The target is a LysR family transcriptional regulator from Eubacteriales, and the sequence used here may be only one domain of it. Its binding site is largely helical, with an exposed hydrophobic patch set among polar and charged side chains. The binder is a nanobody (VHH), and both chains are numbered sequentially, without an antibody numbering scheme.

Target sequence: MTLNQILYFQKIANLENYHQAAEELYISQPSLSRSMASLENELGVTLFEKEGRGVTLTKAGKMFLEYADRILTDCHIAVGKMRERSTSVTCFRWPVTISRTGSSSF

Starting nanobody: EVQLVESGGGLVQAGGSLRLSCVASGIKRPLLYMAWYRQPPGNERDWVATIAYDELYYADSVKGRFTVSRDNAKNTLYLQMNSLEPEDTATYYCWDFSRQIWGQGTLVTVSS

Predicted structure:
Amino acid sequence: MTLNQILYFQKIANLENYHQAAEELYISQPSLSRSMASLENELGVTLFEKEGRGVTLTKAGKMFLEYADRILTDCHIAVGKMRERSTSVTCFRWPVTISRTGSSSF
Amino acid sequence: EVQLVESGGGLVQAGGSLRLSCVASGIKRPLLYMAWYRQPPGNERDWVATIAYDELYYADSVKGRFTVSRDNAKNTLYLQMNSLEPEDTATYYCWDFSRQIWGQGTLVTVSS
Repeated sequence: MTLNQILYFQKIANLENYHQAAEELYISQPSLSRSMASLENELGVTLFEKEGRGVTLTKAGKMFLEYADRILTDCHIAVGKMRERSTSVTCFRWPVTISRTGSSSF
Repeated sequence: EVQLVESGGGLVQAGGSLRLSCVASGIKRPLLYMAWYRQPPGNERDWVATIAYDELYYADSVKGRFTVSRDNAKNTLYLQMNSLEPEDTATYYCWDFSRQIWGQGTLVTVSS
């Protein structure tokens, strides 16, 4: 399981649409679908179900979203704490790139 | 479309207080994982505080002086800033971890 898979999962969950999520993440929809299939296989659950022309979260998907939000929040807290403790942390200016959506610089 | 709008910034003397607000619109789920960041003039955006569900986290530089809180009935995140110092001068931004969006910022200037 990778942080990119968690970011992709969040994007789909918020937009409820794979096509829109792929566009905002600047990746192909087939790549996004494969990434989610790999995540679902590792977790042993289905995270999304079809809803009209889009998707919705399953019960397991809603549960995983809570963990996904926490994992990503902790990453940002950790980065913030580490940058505060270093007098020369200007070389760790990753939070500037965090303001970009779907950035792999996360 | 989800939007975050900060307000409450302004000019204040050292030792003073301000309360910032970040109002979310277009949301379908509550504001559960939110943060405040600040960008001092000529510097990078630095983390200030996070509210993660019911857990509160603060940068050491603001701990004991700043309090983050949330009112889900109003879809609003707050930052209460007390004992302000000139070093707190910055543009303050709110961030939504779940939706991965920034607000546009509100300027806080602390004069000595």

All structures and binding effects described here come from computation rather than experiment.

At the outset, the nanobody's CDR1 and CDR3 loops meet the target around Gln10, Asn14, Asp69 and Thr73, while CDR2 and the framework cover target Ile77 through Glu84. Each round makes substitutions in the best nanobody so far, called the template.

## Round 1: CDR2 and CDR3

Tyr57 to Phe, Phe97 to Leu and Gln100 to Asn together outperform the starting design in silico and give the new template. Phe57 still rests on target Ile77, and Leu97 adds target Leu72 to its predecessor's contacts with Thr73 and His76. The shorter Asn100 gives up a hydrogen bond to target Gln10, but in the shifted pose the binder's Ser98 backbone supplies one, and its Trp95 meets target His76. No single substitution can be credited.

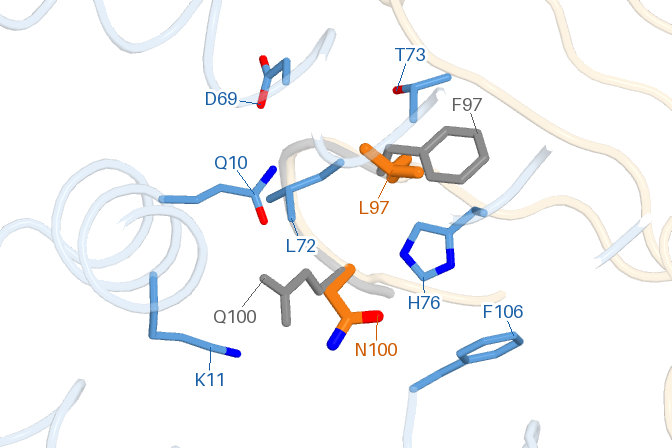
Phe97 to Leu and Gln100 to Asn near target Gln10, Leu72, Thr73 and His76, with old side chains gray, new ones orange and target residues blue. Dashes in these pictures mark polar contacts in a single prediction; the description keeps to bonds found in a majority of the models.

## Round 2: positions 98 and 99

With Ser98 to Ile and Arg99 to Leu in CDR3, the variant underperforms the template in silico by a wide margin. No reliable pose emerges. Ser98 had hydrogen-bonded to target Asp69 and, through its backbone, to Gln10 and Asn14. A bulkier side chain without a hydroxyl plausibly suits this polar spot poorly, though Leu99 may also contribute.

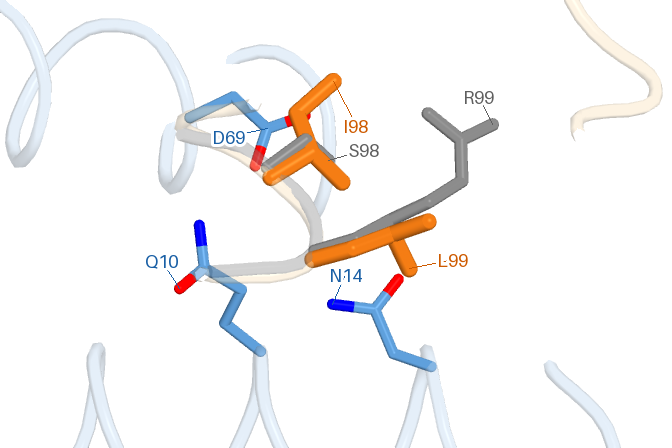
Ser98 to Ile and Arg99 to Leu, overlaid on the template's pose near target Gln10, Asn14 and Asp69.

## Round 3: position 33

Tyr33 to Trp, in CDR1, underperforms in silico. Like tyrosine, the indole lies against target Asp69, Arg70 and Thr73, and it adds a hydrogen bond to Asp69. The pose shifts, and binder Asp60 gains a salt bridge to target Lys81. These contacts do not explain the setback.

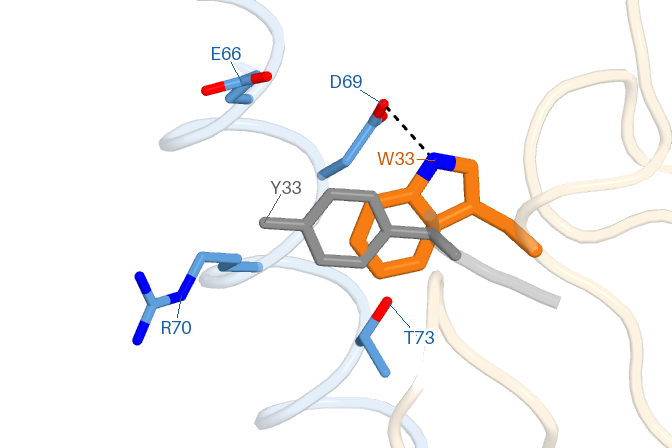
Tyr33 to Trp beside target Asp69, Arg70 and Thr73.

## Round 4: positions 33 and 97

Combining Tyr33 to Arg with Leu97 to Phe yields a variant that underperforms in silico. Its placement is uncertain. Arginine could in principle pair with target Asp69, but it would also bring positive charge near target Arg70. The reversal at position 97 confounds that interpretation.

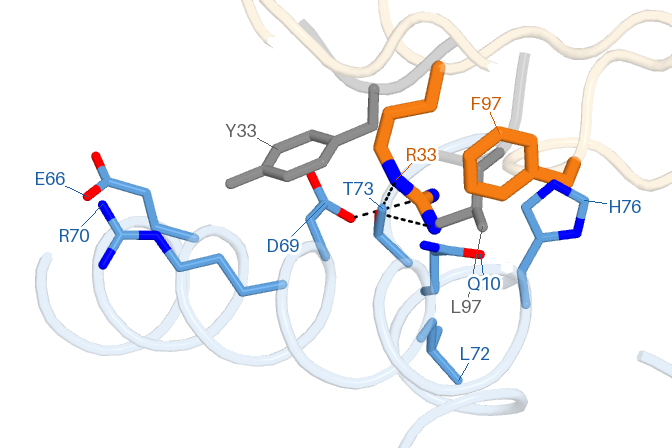
Tyr33 to Arg and Leu97 to Phe near target Asp69, Arg70, Thr73 and His76.

## Round 5: position 57

Returning Phe57 to Tyr roughly matches the template in silico. Either ring sits on target Ile77, so the hydroxyl appears to matter little. Phe57 stays.

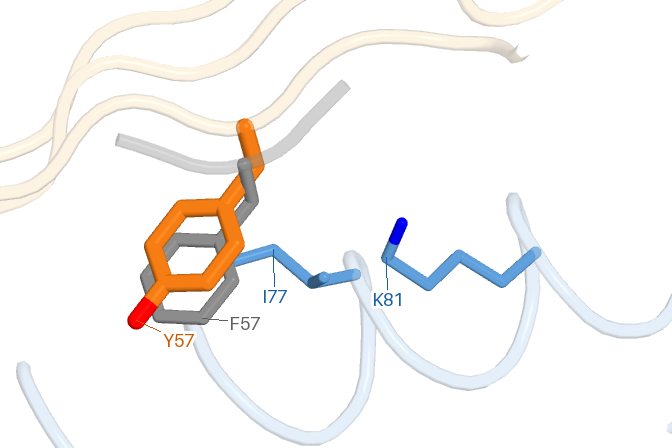
Phe57 to Tyr beside target Ile77 and Lys81.

## Round 6: position 57

Phe57 to Val comes out about level in silico and is not retained. The pose adjusts and valine still reaches target Ile77, suggesting that this hydrophobic contact needs no aromatic ring.

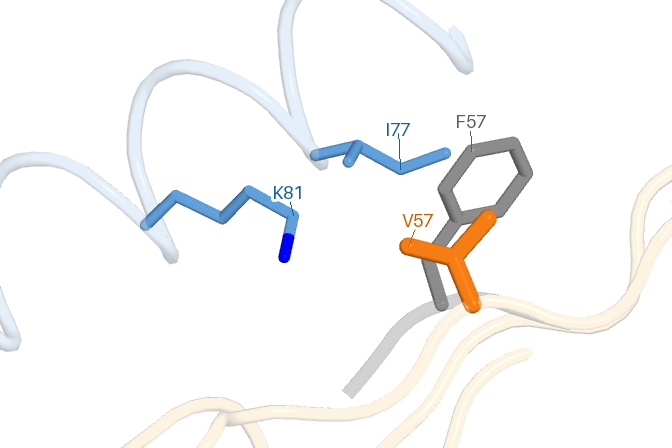
Phe57 to Val beside target Ile77 and Lys81.

## Round 7: positions 33, 50 and 99

Tyr33 to Leu, Thr50 to Ala and Arg99 to Asp jointly underperform in silico, and severely. The complex cannot be modelled with confidence. The set removes the ring lying on target Thr73, trims a side chain touching target Ile77 and reverses a charge near target Asn14. Any of these could be responsible.

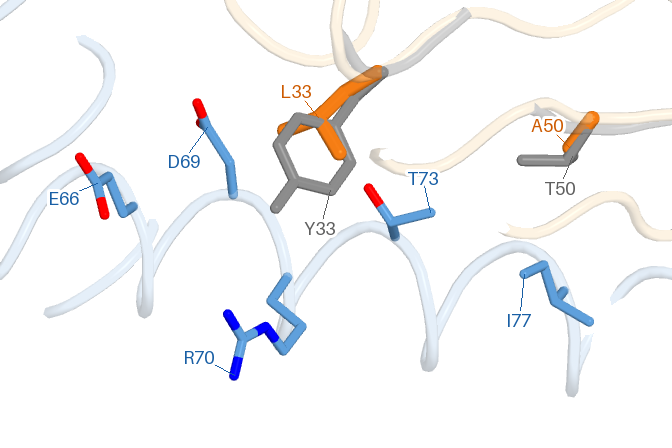
Tyr33 to Leu and Thr50 to Ala, overlaid on the template's pose near target Asp69, Arg70, Thr73 and Ile77.

## Round 8: positions 33 and 59

A variant carrying Tyr33 to Asp and Ala59 to Tyr greatly underperforms in silico. It has no dependable pose. Asp33 may be repelled by target Asp69, while Tyr59 adds bulk where alanine only grazed target Glu84.

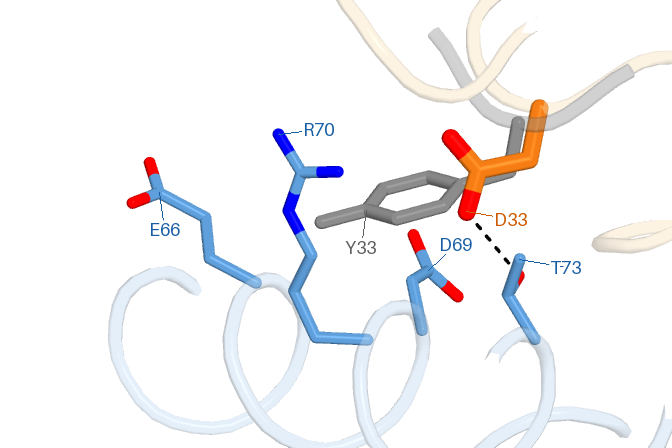
Tyr33 to Asp near target Glu66, Asp69, Arg70 and Thr73.

## Round 9: positions 30 and 99

Pro30 to Glu with Arg99 to Asn makes little difference in silico, so the template stands. Although the pose moves, neither residue at position 30 holds a steady contact, and Asn99 brushes target Asn14 as arginine did. A positive charge at 99 seems dispensable.

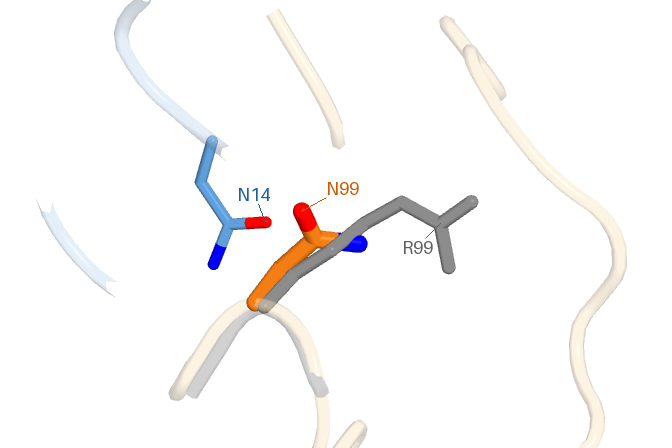
Arg99 to Asn beside target Asn14.

## Round 10: position 32

Leu32 to Lys, in CDR1, performs on a par with the template in silico. Leucine had no stable partner, whereas lysine forms a salt bridge with target Glu66 as the pose shifts. An exposed ion pair may barely repay the cost of shedding water. Leu32 remains.

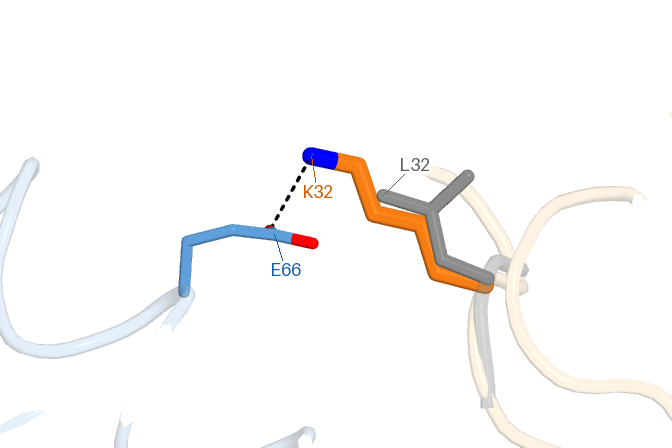
Leu32 to Lys beside target Glu66.

## Round 11: position 33

In silico, Tyr33 to Gln roughly ties with the template. Glutamine trades ring packing for hydrogen bonds to target Thr73 and the Asp69 backbone. In the altered pose, binder Tyr37 and Thr50 bond to target His76, but binder Ser98 loses its bonds to target Gln10 and Asp69, and binder Leu97 leaves Thr73. Gains and losses apparently cancel, and Tyr33 is kept.

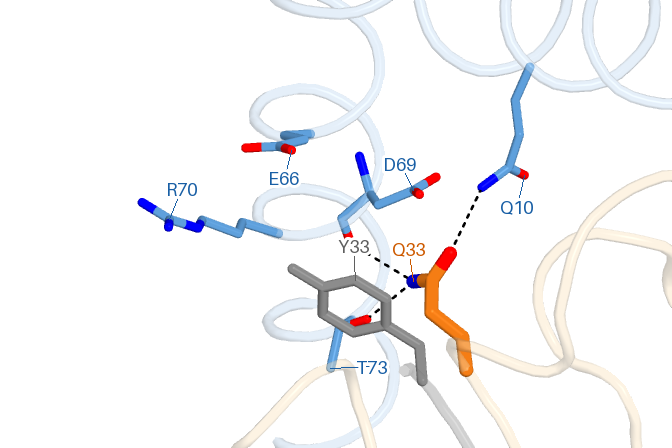
Tyr33 to Gln near target Asp69, Arg70 and Thr73.

## Round 12: positions 98 and 99

Ser98 to Phe paired with Arg99 to His underperforms heavily in silico. No credible pose is found. As in round 2, a large hydrophobe replaces the serine and may disrupt its hydrogen bonds, but again position 99 changes too.

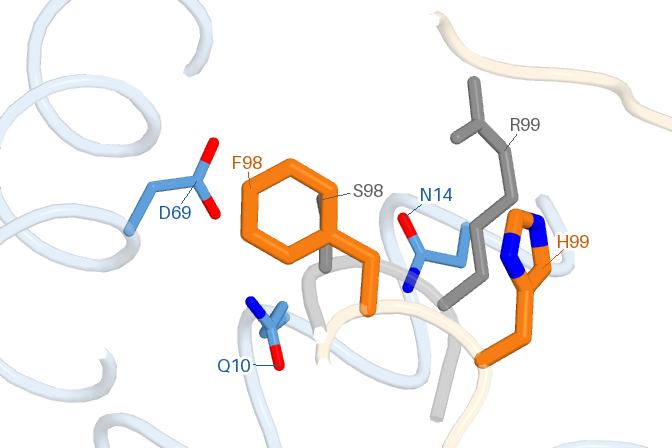
Ser98 to Phe and Arg99 to His near target Gln10, Asn14 and Asp69.

## Round 13: position 99

On its own, Arg99 to Leu underperforms in silico. The pose becomes uncertain, which arginine's faint contact with target Asn14 does not explain. Since asparagine was tolerated, the loop may prefer a polar residue here. The drop is smaller than in round 2, implying that Ile98 did additional harm there.

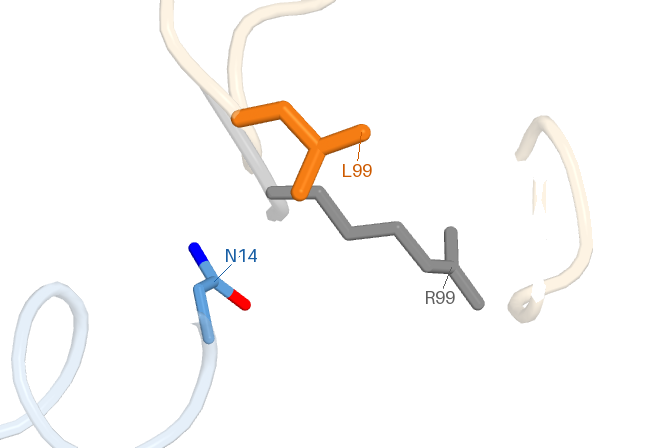
Arg99 to Leu beside target Asn14.

## Round 14: positions 33 and 97

Tyr33 to Trp together with Leu97 to Thr outperforms the template in silico and replaces it. Trp33 makes the same contacts as in round 3. With a shift in pose, Thr97 leaves target Leu72, stays against His76 and turns its packing on Thr73 into a hydrogen bond. Because Trp33 alone did worse, the gain depends on Thr97, either by itself or in partnership with the indole.

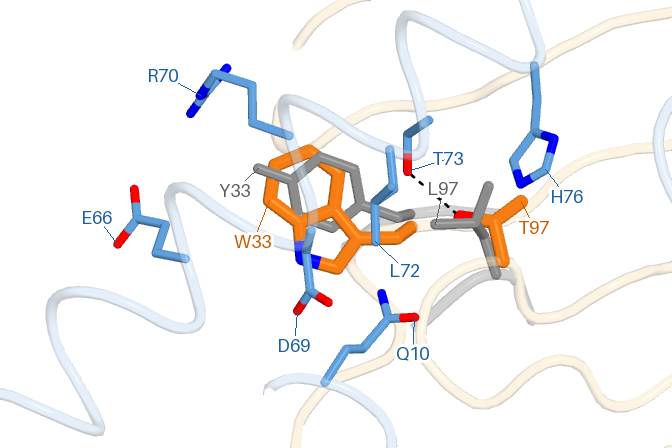
Tyr33 to Trp and Leu97 to Thr near target Asp69, Arg70, Thr73 and His76.

## Round 15: position 53

The CDR2 substitution Tyr53 to Gly outperforms in silico and is carried forward. Tyrosine only skimmed target Glu66 and Arg70, and glycine keeps just a trace of the Arg70 contact. The nanobody resettles, with Ser98 gaining a hydrogen bond to target Asn14 and Arg99 packing against that same residue. Removing an underused ring may let the loops seat better.

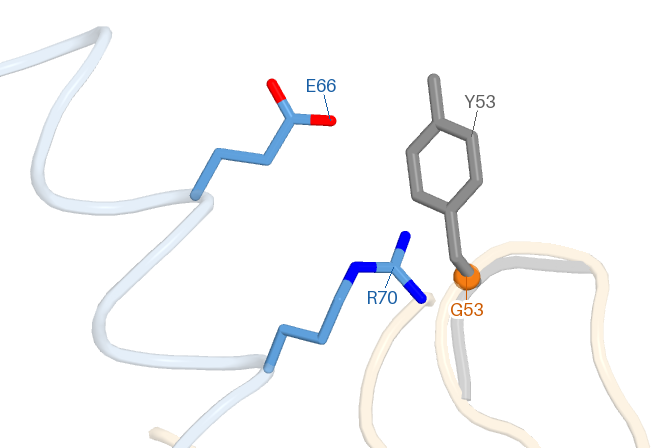
Tyr53 to Gly near target Glu66 and Arg70.

## Round 16: position 32

Leu32 to Lys, made in the current template, outperforms it in silico and is adopted. Lysine again bridges to target Glu66, while binder Ser98 loses its new bond to Asn14. The same salt bridge brought no benefit in round 10, so its value seems to depend on the intervening substitutions, perhaps the removal of Tyr53 from beside Glu66.

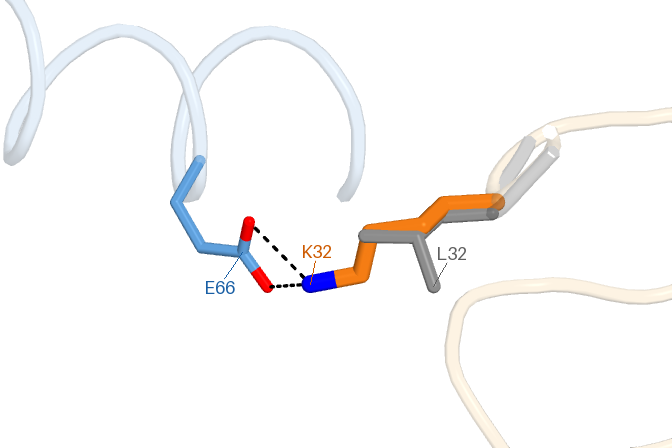
Leu32 to Lys next to target Glu66.

## Round 17: position 28

Lys28 to Leu, in CDR1, leaves performance in silico essentially unchanged. The salt bridge to target Glu16 disappears, as does one between binder Arg29 and target Asp69, suggesting that neither contributes much. The template keeps Lys28.

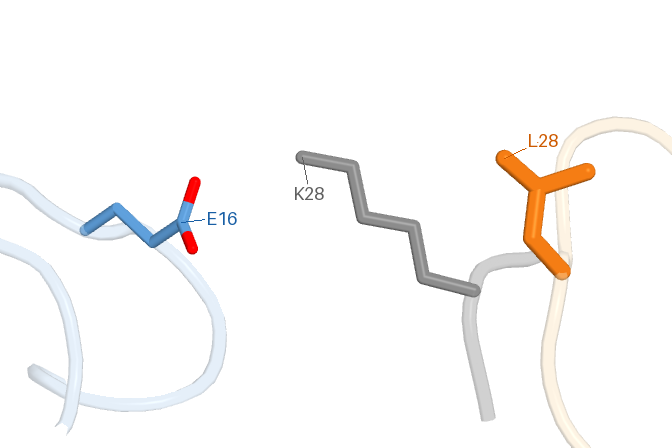
Lys28 to Leu beside target Glu16.

## The final design

The best design is the template from round 16, which differs from the start at Lys32, Trp33, Gly53, Phe57, Thr97 and Asn100. It far outperforms the starting nanobody in silico, although its predicted interface is only moderately certain.

Final nanobody: EVQLVESGGGLVQAGGSLRLSCVASGIKRPLKWMAWYRQPPGNERDWVATIAGDELFYADSVKGRFTVSRDNAKNTLYLQMNSLEPEDTATYYCWDTSRNIWGQGTLVTVSS

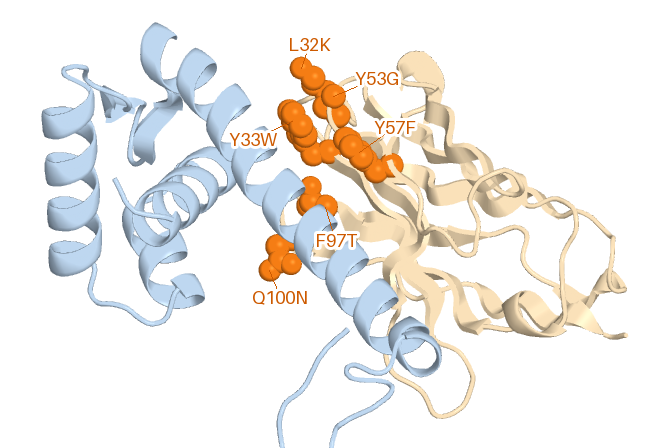
The final complex, with the target pale blue, the nanobody pale orange and side chains that differ from the start shown as orange spheres.

## What the target asks of a binder

Around target Asp69, Arg70, Thr73 and His76, the predictions favor packing combined with hydrogen bonding: binder Trp33 accompanied by Thr97, with Trp95 against His76. They favor a small polar residue at 98, where serine ties together target Gln10, Asn14 and Asp69, and arginine or asparagine at 99. Lysine at 32 pays off opposite target Glu66 once Trp33, Gly53 and Thr97 are in place.

Target Ile77 is covered by binder Trp47, Thr50 and position 57, where phenylalanine, tyrosine and valine serve about equally. Binder Asp60 and Ser61 bond to target Glu84, and binder Glu44 pairs with target Arg83, though these framework positions are untested.

The predictions argue against leucine at 99, tyrosine at 53 in the later template, and Trp33 alongside Leu97. Bulky hydrophobes at 98 and charged residues at 33 also look unfavorable, but appear only in combination with other substitutions. An added hydrogen bond or salt bridge does not by itself ensure better predicted binding.